# Nanobody mutants against an EscG/YscG/SsaH family co-chaperone

The target is an EscG/YscG/SsaH family type III secretion system needle protein co-chaperone from Parashewanella, possibly a single domain of it.

Target sequence: MMESEDKRLLVEAAVAAGNHGLKKQAYAMIKVFPELILDEEDRKICTSVIYFALNEASKAVSELQSCNSEAAQALRVLFSGPISSQKQKEVLSNKLIAVRS

Starting nanobody, numbered sequentially along the chain: QVQLQESGGGLVQAGGSLRLSCTASGRTFLILLMGWFRQAPGKDREFVAAINVANGSTDNAGSVKGRFTISRDNAKNTVYLQMNSLKPEDTAVYYCAAIVLDFGSGLEVSGYWGQGTQVTVSS

Predicted starting complex, target first:
């Protein structure tokens, strides 16, 4: 059972490991997620973010294929190609527009 | 909830340089993307540059390519926009924007805007 802050810290640590080239450590953290993050979709979303930080976009998208939440749909688009792709620009614009008051 | 604070705007002569900063603060979020948009009087807000904070890849609008550089300092939760070879056409309010993974009551992807900082380029 993990609180939201604990999930954030776990994912943040794994992303930091990925950014510093510590792939073995990032993979080791993913391997224990089934014991720490019980909700399957939450686990796949967190795992996908870590794969993306490791520059493994194909694996990141693959993790999200079975996910149906709004967050997963947005991440699938964001992770599917370079930032410059037309689809990624549309998602970025839409999310920013939707949050404006 | 995330708050974005811009700094570094001001008045500069054409050909000059400015560096904008944007710092994100708040709780229970992970930043995925940060970027800059700008809005000149009477025009729509337009994309300037973005950086994927998770892996460092960047993108720039064609109109600023080669002149503006976006970069990050993850330790400070800060992104920078280095603006060189400024032109009067670059005059606008510059807004920082962020897309985050929010860990609140459920995982959500959310976007936030800063308040904006004025950049004025005189001829």
């Amino acid at each position: 059972m993990m609180e939201s802050e604990d999930k954030r810290l776990l994912v943040e640590a794994a992303v930091a490991a990925g950014n510093h080239g510590l792939k073995k450590q990032a993979y080791a953290m993913i391997k224990v997620f089934p014991e720490l993050i019980l909700d399957e979709e939450d686990r796949k979303i967190c795992t996908s973010v870590i794969y993306f930080a490791l520059n493994e976009a194909s694996k990141a998208v693959s993790e999200l294929q079975s996910c149906n939440s709004e967050a997963a749909q947005a991440l699938r688009v964001l992770f599917s190609g370079p930032i410059s792709s037309q689809k990624q620009k549309e998602v970025l614009s839409n999310k920013l527009i939707a949050v404006r008051s | 909830q995330v708050q974005l604070q811009e700094s570094g705007g001001g008045l500069v002569q054409a050909g000059g340089s400015l560096r904008l900063s944007c710092t994100a603060s708040g709780r229970t979020f992970l930043i995925l993307l940060m970027g800059w948009f700008r809005q000149a009087p009477g025009k729509d807000r337009e994309f300037v540059a973005a950086i994927n904070v998770a892996n460092g890849s960047t993108d720039n609008a064609g109109s600023v390519k080669g002149r503006f550089t976006i970069s990050r300092d993850n330790a400070k939760n800060t992104v920078y926009l280095q603006m060189n070879s400024l032109k009067p056409e670059d005059t606008a309010v510059y807004y920082c924007a962020a897309i985050v993974l929010d860990f609140g009551s459920g995982l959500e992807v959310s976007g936030y805007w800063g308040q904006g900082t004025q950049v004025t380029v005189s001829s």

All structures here were modelled, and every effect on binding is a prediction drawn from them rather than a measurement.

1. V109→G, in CDR3, made predicted binding much weaker than that of the parent (the best design so far, here the starting nanobody). The valine had rested against target A71, A74, L75 and K95, with a backbone hydrogen bond to K95. The mutant could not be placed reliably on the target. Glycine has no side chain to cover this largely nonpolar patch and also makes a loop more flexible, and either effect could account for the loss.

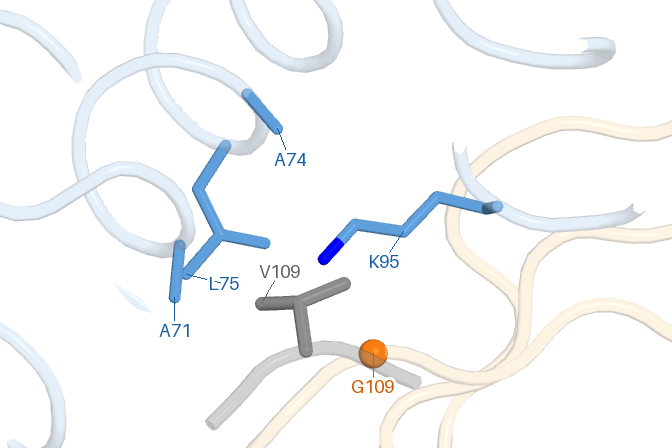
V109→G beside target A71, A74, L75 and K95, with the old side chain in gray, the new one in orange and target residues in blue. Each close-up shows one of several predicted models, with close polar atoms joined by dashes; the discussion ignores those that don't recur across predictions.

2. With L107→Y/S110→R, both in CDR3, computed binding went down sharply. In the parent, L107 lay against target D42 and I45, while S110 had no consistent contact. The mutant gave no trustworthy bound structure, so its contacts are unknown. Both new residues are bulkier, and the arginine adds a positive charge. Either may have disturbed the way the loop sits.

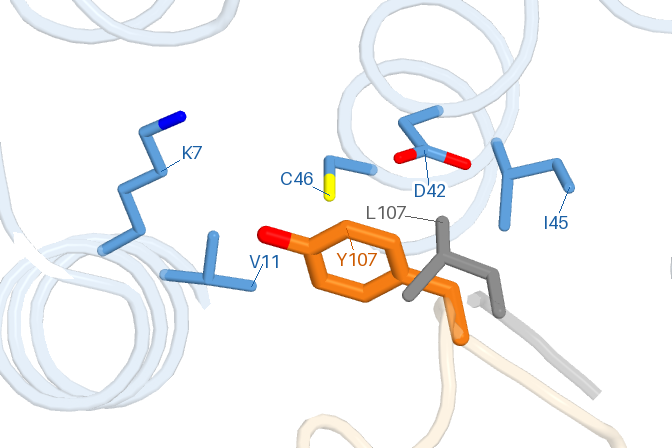
L107→Y with target K7, V11, D42, I45 and C46.

3. Predicted affinity decreased with the CDR3 pair I99→V/V109→I. The shorter side chain at 99 still reached target L92 and K95 but no longer L96. Isoleucine at 109 kept the valine's partners, target A71, A74, L75 and K95, along with the backbone hydrogen bond, and gained none. In CDR1, binder L30 came away from target E12. The lost contact with L96 is a plausible cause, although the two mutations were not separated.

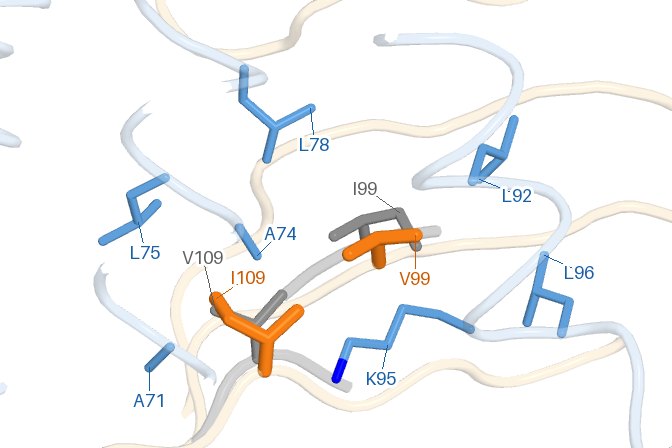
I99→V/V109→I among target A71, A74, L75, L78, L92, K95 and L96.

4. T28→Y/F103→D, in CDR1 and CDR3 respectively, is expected to hurt binding. The parent's F103 lay across target S4, K7, R8 and V11 and made a backbone hydrogen bond to S4. Aspartate hydrogen-bonded to S4 and formed a salt bridge with K7, but it gave up the ring's packing and sat near the like charge of target D42. T28 had only grazed target E5 and R8, and the tyrosine just brushed R8. Binder F29 moved onto target K7, R8 and V11, while binder L30 left E12. The exchange at 103 looks the more costly, but this pair alone could not establish that.

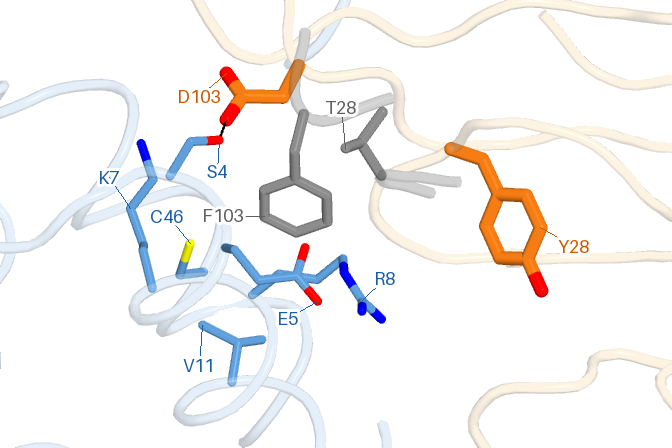
T28→Y/F103→D near target S4, E5, K7, R8 and V11.

5. The CDR3 mutations L107→F/Y112→N gave weaker predicted binding. Phenylalanine kept the leucine's contacts with target D42 and I45 and extended to C46. At 112, a tyrosine that had scarcely reached target L96 became an asparagine lying against V99. These contacts do not explain the decline, and they show that touching more of the target need not improve a design.

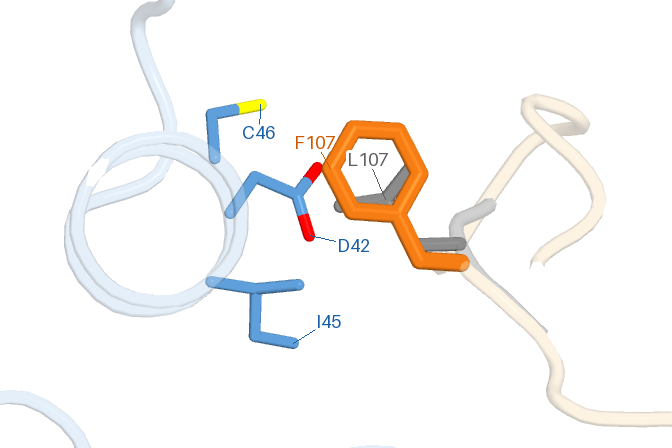
L107→F against target D42, I45 and C46.

6. Predicted affinity fell steeply with G111→L in CDR3. The glycine had been at the edge of contact with target K95 and L96, and no dependable binding arrangement emerged for the mutant. Leucine might seem a natural partner for L96, but its branched, nonpolar side chain may fit poorly here or shift the loop. With no reliable structure, that remains a guess.

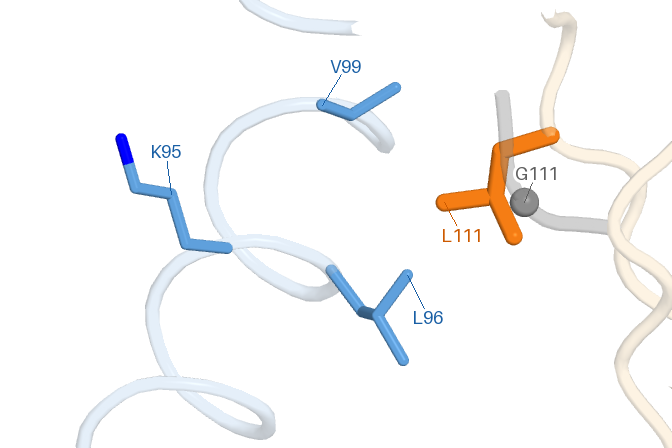
G111→L next to target K95, L96 and V99.

7. For F103→N in CDR3, computed binding went down. The asparagine hydrogen-bonded to target S4 but lost the phenylalanine's packing against S4, K7, R8 and V11. Binder F29 settled against K7 and R8, binder D59 gained a hydrogen bond to target S84, and binder L30 parted from E12. Lysine and arginine have long hydrocarbon stems which, together with V11, can offer a ring a nonpolar surface. A small amide probably covers that surface poorly.

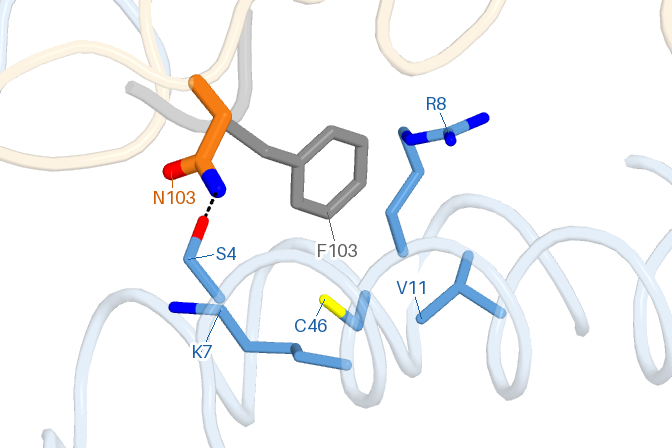
F103→N with target S4, K7, R8 and V11.

8. D59→Y/F103→Y, in CDR2 and CDR3, is expected to hurt binding severely. The parent's D59 lay against target I83 and S84 and formed a salt bridge with K89, which tyrosine cannot make. At 103, the mutation added a hydroxyl to the ring that had covered target K7, R8 and V11. The mutant's position on the target was too uncertain to interpret, and the damage could have come from either site or both.

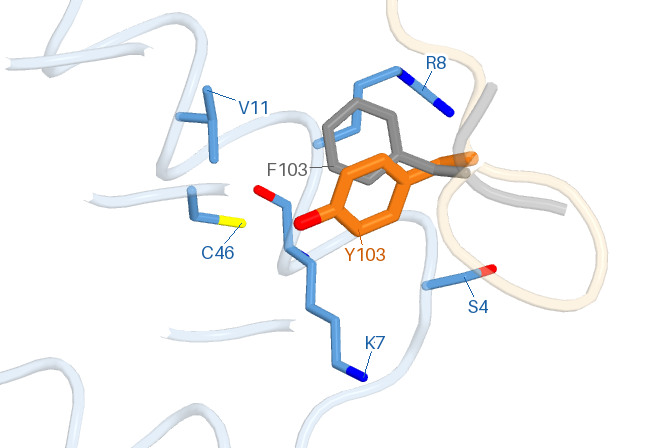
F103→Y with target S4, K7, R8 and V11.

9. F103→D on its own decreased predicted affinity. As in mutant 4, the aspartate made a hydrogen bond to target S4 and a salt bridge with K7, while lying close to the negatively charged D42. CDR1 contacts changed again: binder R27 formed a salt bridge with target E5, F29 leaned on target K7 and R8, and L30 lost target E12. This mutation was therefore enough to hurt without T28→Y. Since neutral asparagine also did worse, losing the phenylalanine's fit is a likelier common cause than charge repulsion.

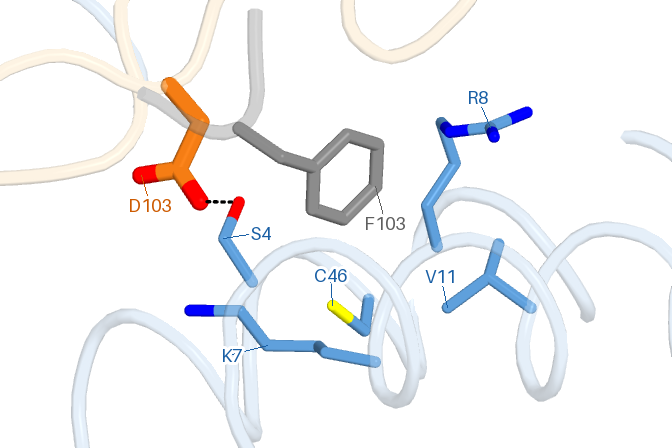
F103→D with target S4, K7, R8 and V11.

10. T28→S in CDR1 left predicted binding about the same, and the parent was kept. Where threonine had made only glancing contact with target E5 and R8, serine formed a hydrogen bond to E5. Such a bond at the rim of an interface may be worth little, because both partners could otherwise bond to water.

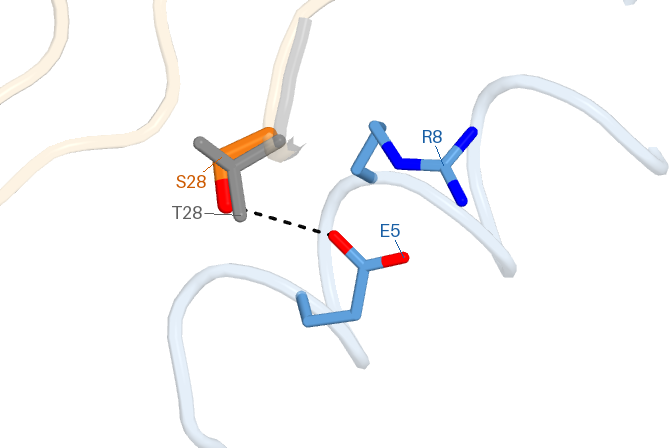
T28→S near target E5 and R8.

11. With T28→L/A54→L, in CDR1 and CDR2, predicted affinity rose greatly, and this mutant became the parent. Alanine at 54 had packed only against target A53. Leucine reached V15, V49, F52, A53 and F79, and it kept the backbone hydrogen bond to target N19. At 28, leucine turned a marginal contact into packing against target S4 and E5. Binder A50 also met target I83, while binder F103 stopped packing on S4. Filling the hydrophobic pocket around position 54 is an attractive explanation, since burying nonpolar surface generally favors association. The gain belongs to the pair, however, as neither mutation was tried alone.

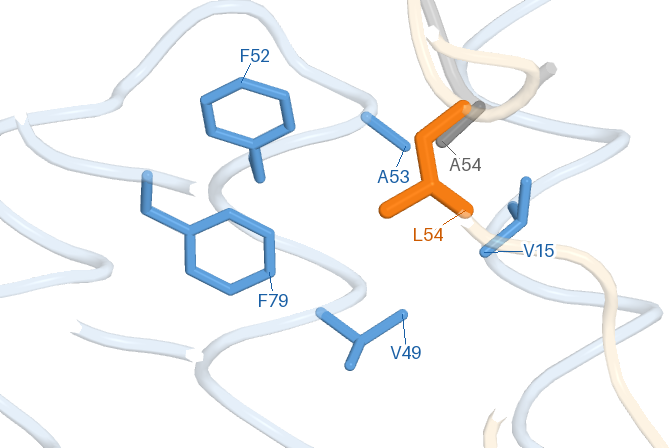
A54→L among target V15, V49, F52, A53 and F79.

12. L30→A/L54→R, in CDR1 and CDR2, made predicted binding far weaker than the new parent's. Arginine at 54 touched only target A53, losing V15, V49, F52, F79 and the backbone hydrogen bond to N19. Alanine at 30 no longer held the leucine's contact with target E12, and binder L28 lifted off target S4 and E5. A charged side chain is costly to bury among nonpolar residues, which may be why the arginine did not fill the pocket. The CDR1 losses may also have contributed.

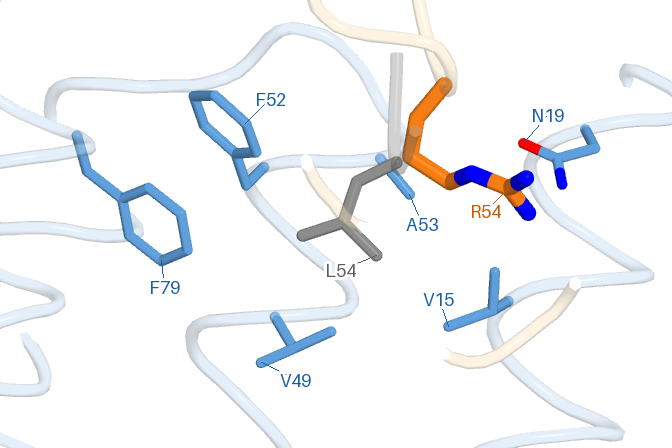
L54→R with target V15, N19, V49, F52, A53 and F79.

13. Computed binding went up with N52→S in CDR2, and the mutation was carried forward into the parent. The asparagine had packed against target F52, whereas serine only skimmed target F52 and I83. Binder N55 gained contact with target A53, and binder A50 lost its contact with I83. The contacts give no clear reason for the improvement. One possibility is that a smaller residue lets the neighboring part of CDR2 settle more comfortably.

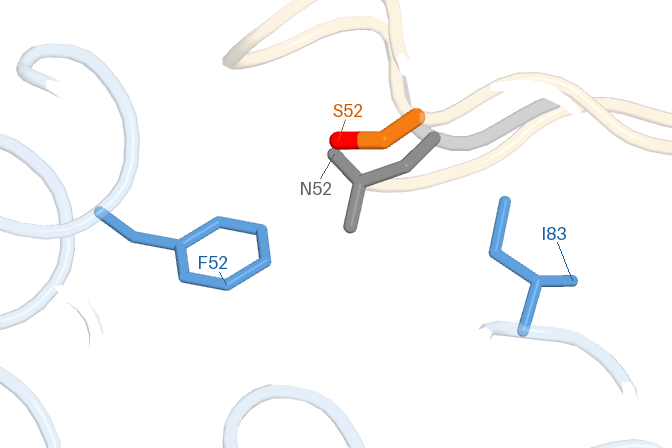
N52→S beside target F52 and I83.

14. Predicted affinity was essentially unchanged by D102→S/G111→N in CDR3, so the parent stayed. Neither residue at 102 made lasting contact with the target. Asparagine at 111 went beyond the glycine's faint contacts, packing against target L96 and hydrogen-bonding to the backbone of L92. Binder F37, F47 and I99 gained contacts with target L92, K89 and L78 respectively, without a net benefit. Position 111 could thus accept a side chain in this background. Asparagine's ability to bond to the target backbone may distinguish it from the leucine of mutant 6.

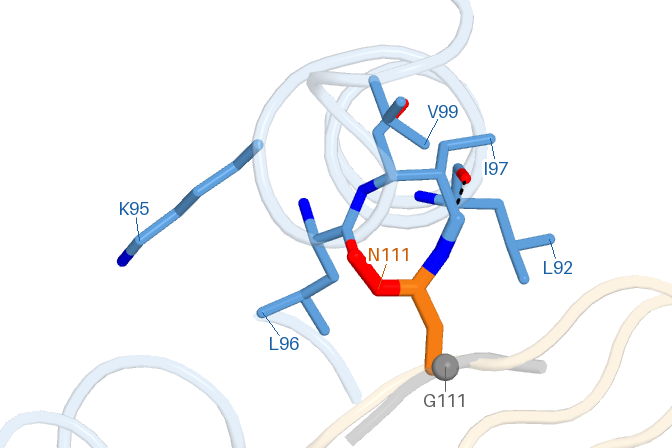
G111→N with target L92, K95, L96 and V99.

15. L54→E in CDR2 is expected to hurt binding. Glutamate lay against target F52 and N55 but lost the leucine's contacts with V15, V49, A53 and F79, as well as the backbone hydrogen bond to N19. Binder L32 picked up target V49 and binder F37 picked up L92, while the binder's own N55 lost target A53. This single mutation showed that the residue at 54 matters in its own right. Both charges tried there left most of the pocket untouched, which suggests that it needs a nonpolar side chain.

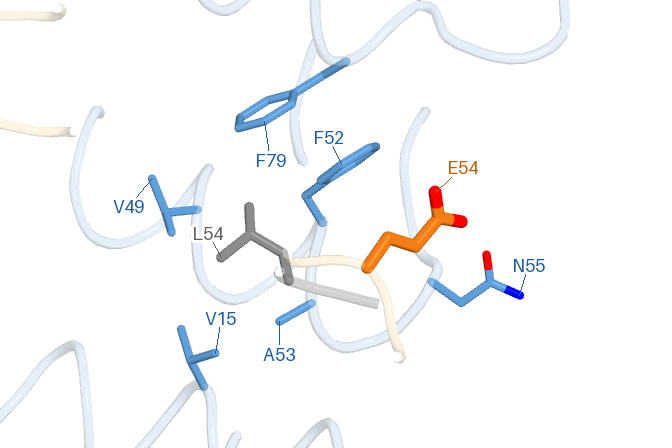
L54→E with target V15, V49, F52, A53, N55 and F79.

16. Predicted affinity fell with F103→W in CDR3. Tryptophan packed against target S4, K7 and R8 but missed V11, and the backbone hydrogen bonds from binder positions 103 and 104 to target S4 both disappeared. Binder F37 gained contact with target L92. The larger ring system probably displaced this part of the loop. Taken with the aspartate and asparagine results, this suggests that the site depends on phenylalanine's particular size and shape as well as its nonpolar character.

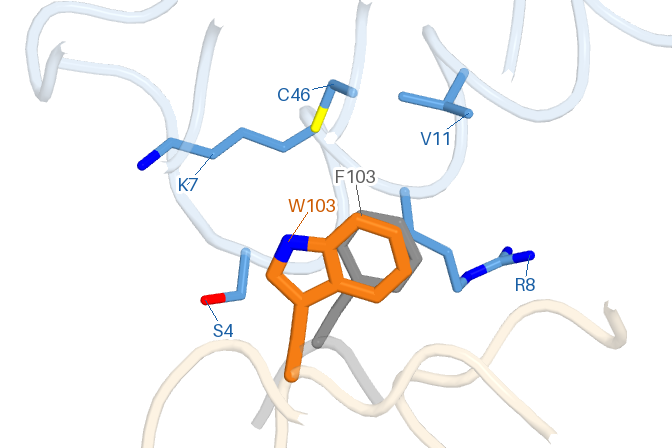
F103→W with target S4, K7, R8 and V11.

The best design overall was mutant 13, carrying T28→L/N52→S/A54→L. Its predicted binding was much stronger than that of the starting nanobody, and its interface was modelled with confidence.

Final sequence: QVQLQESGGGLVQAGGSLRLSCTASGRLFLILLMGWFRQAPGKDREFVAAISVLNGSTDNAGSVKGRFTISRDNAKNTVYLQMNSLKPEDTAVYYCAAIVLDFGSGLEVSGYWGQGTQVTVSS

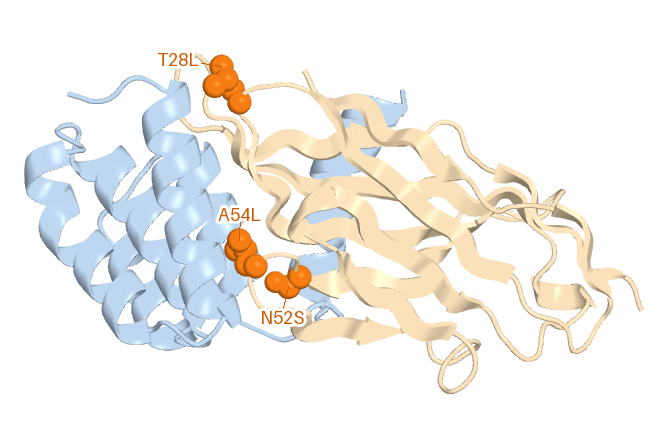
The final complex, with the target in pale blue, the binder in pale orange and the side chains that differ from the start as orange spheres.

Against this target, the predictions favor closely fitting nonpolar side chains on a mostly helical surface. In CDR2, they favor leucine at 54 in the pocket formed by target V15, V49, F52, A53 and F79, with its backbone bonded to N19, and serine over asparagine at nearby 52. Binder D59 lies against target I83 and S84. In CDR1, L28 covers target S4 and E5 and L30 meets E12, although neither leucine's contribution was isolated.

In CDR3, the predictions favor keeping the starting residues. Phenylalanine at 103 covers target K7, R8 and V11, with backbone hydrogen bonds from 103 and 104 to S4. Valine at 109 sits against target A71, A74, L75 and K95. Binder L101 and L107 cover target I45, and A97, I99 and framework W113 gather around target L96.

The changes to avoid, on these predictions, are a charge at 54, a small polar residue or tryptophan at 103, glycine at 109 and leucine at 111. Aromatic residues at 107, valine at 99 and tyrosine at 59 are also suspect, though each was tried only alongside another mutation. Added hydrogen bonds and salt bridges did not make up for lost nonpolar packing in these mutants.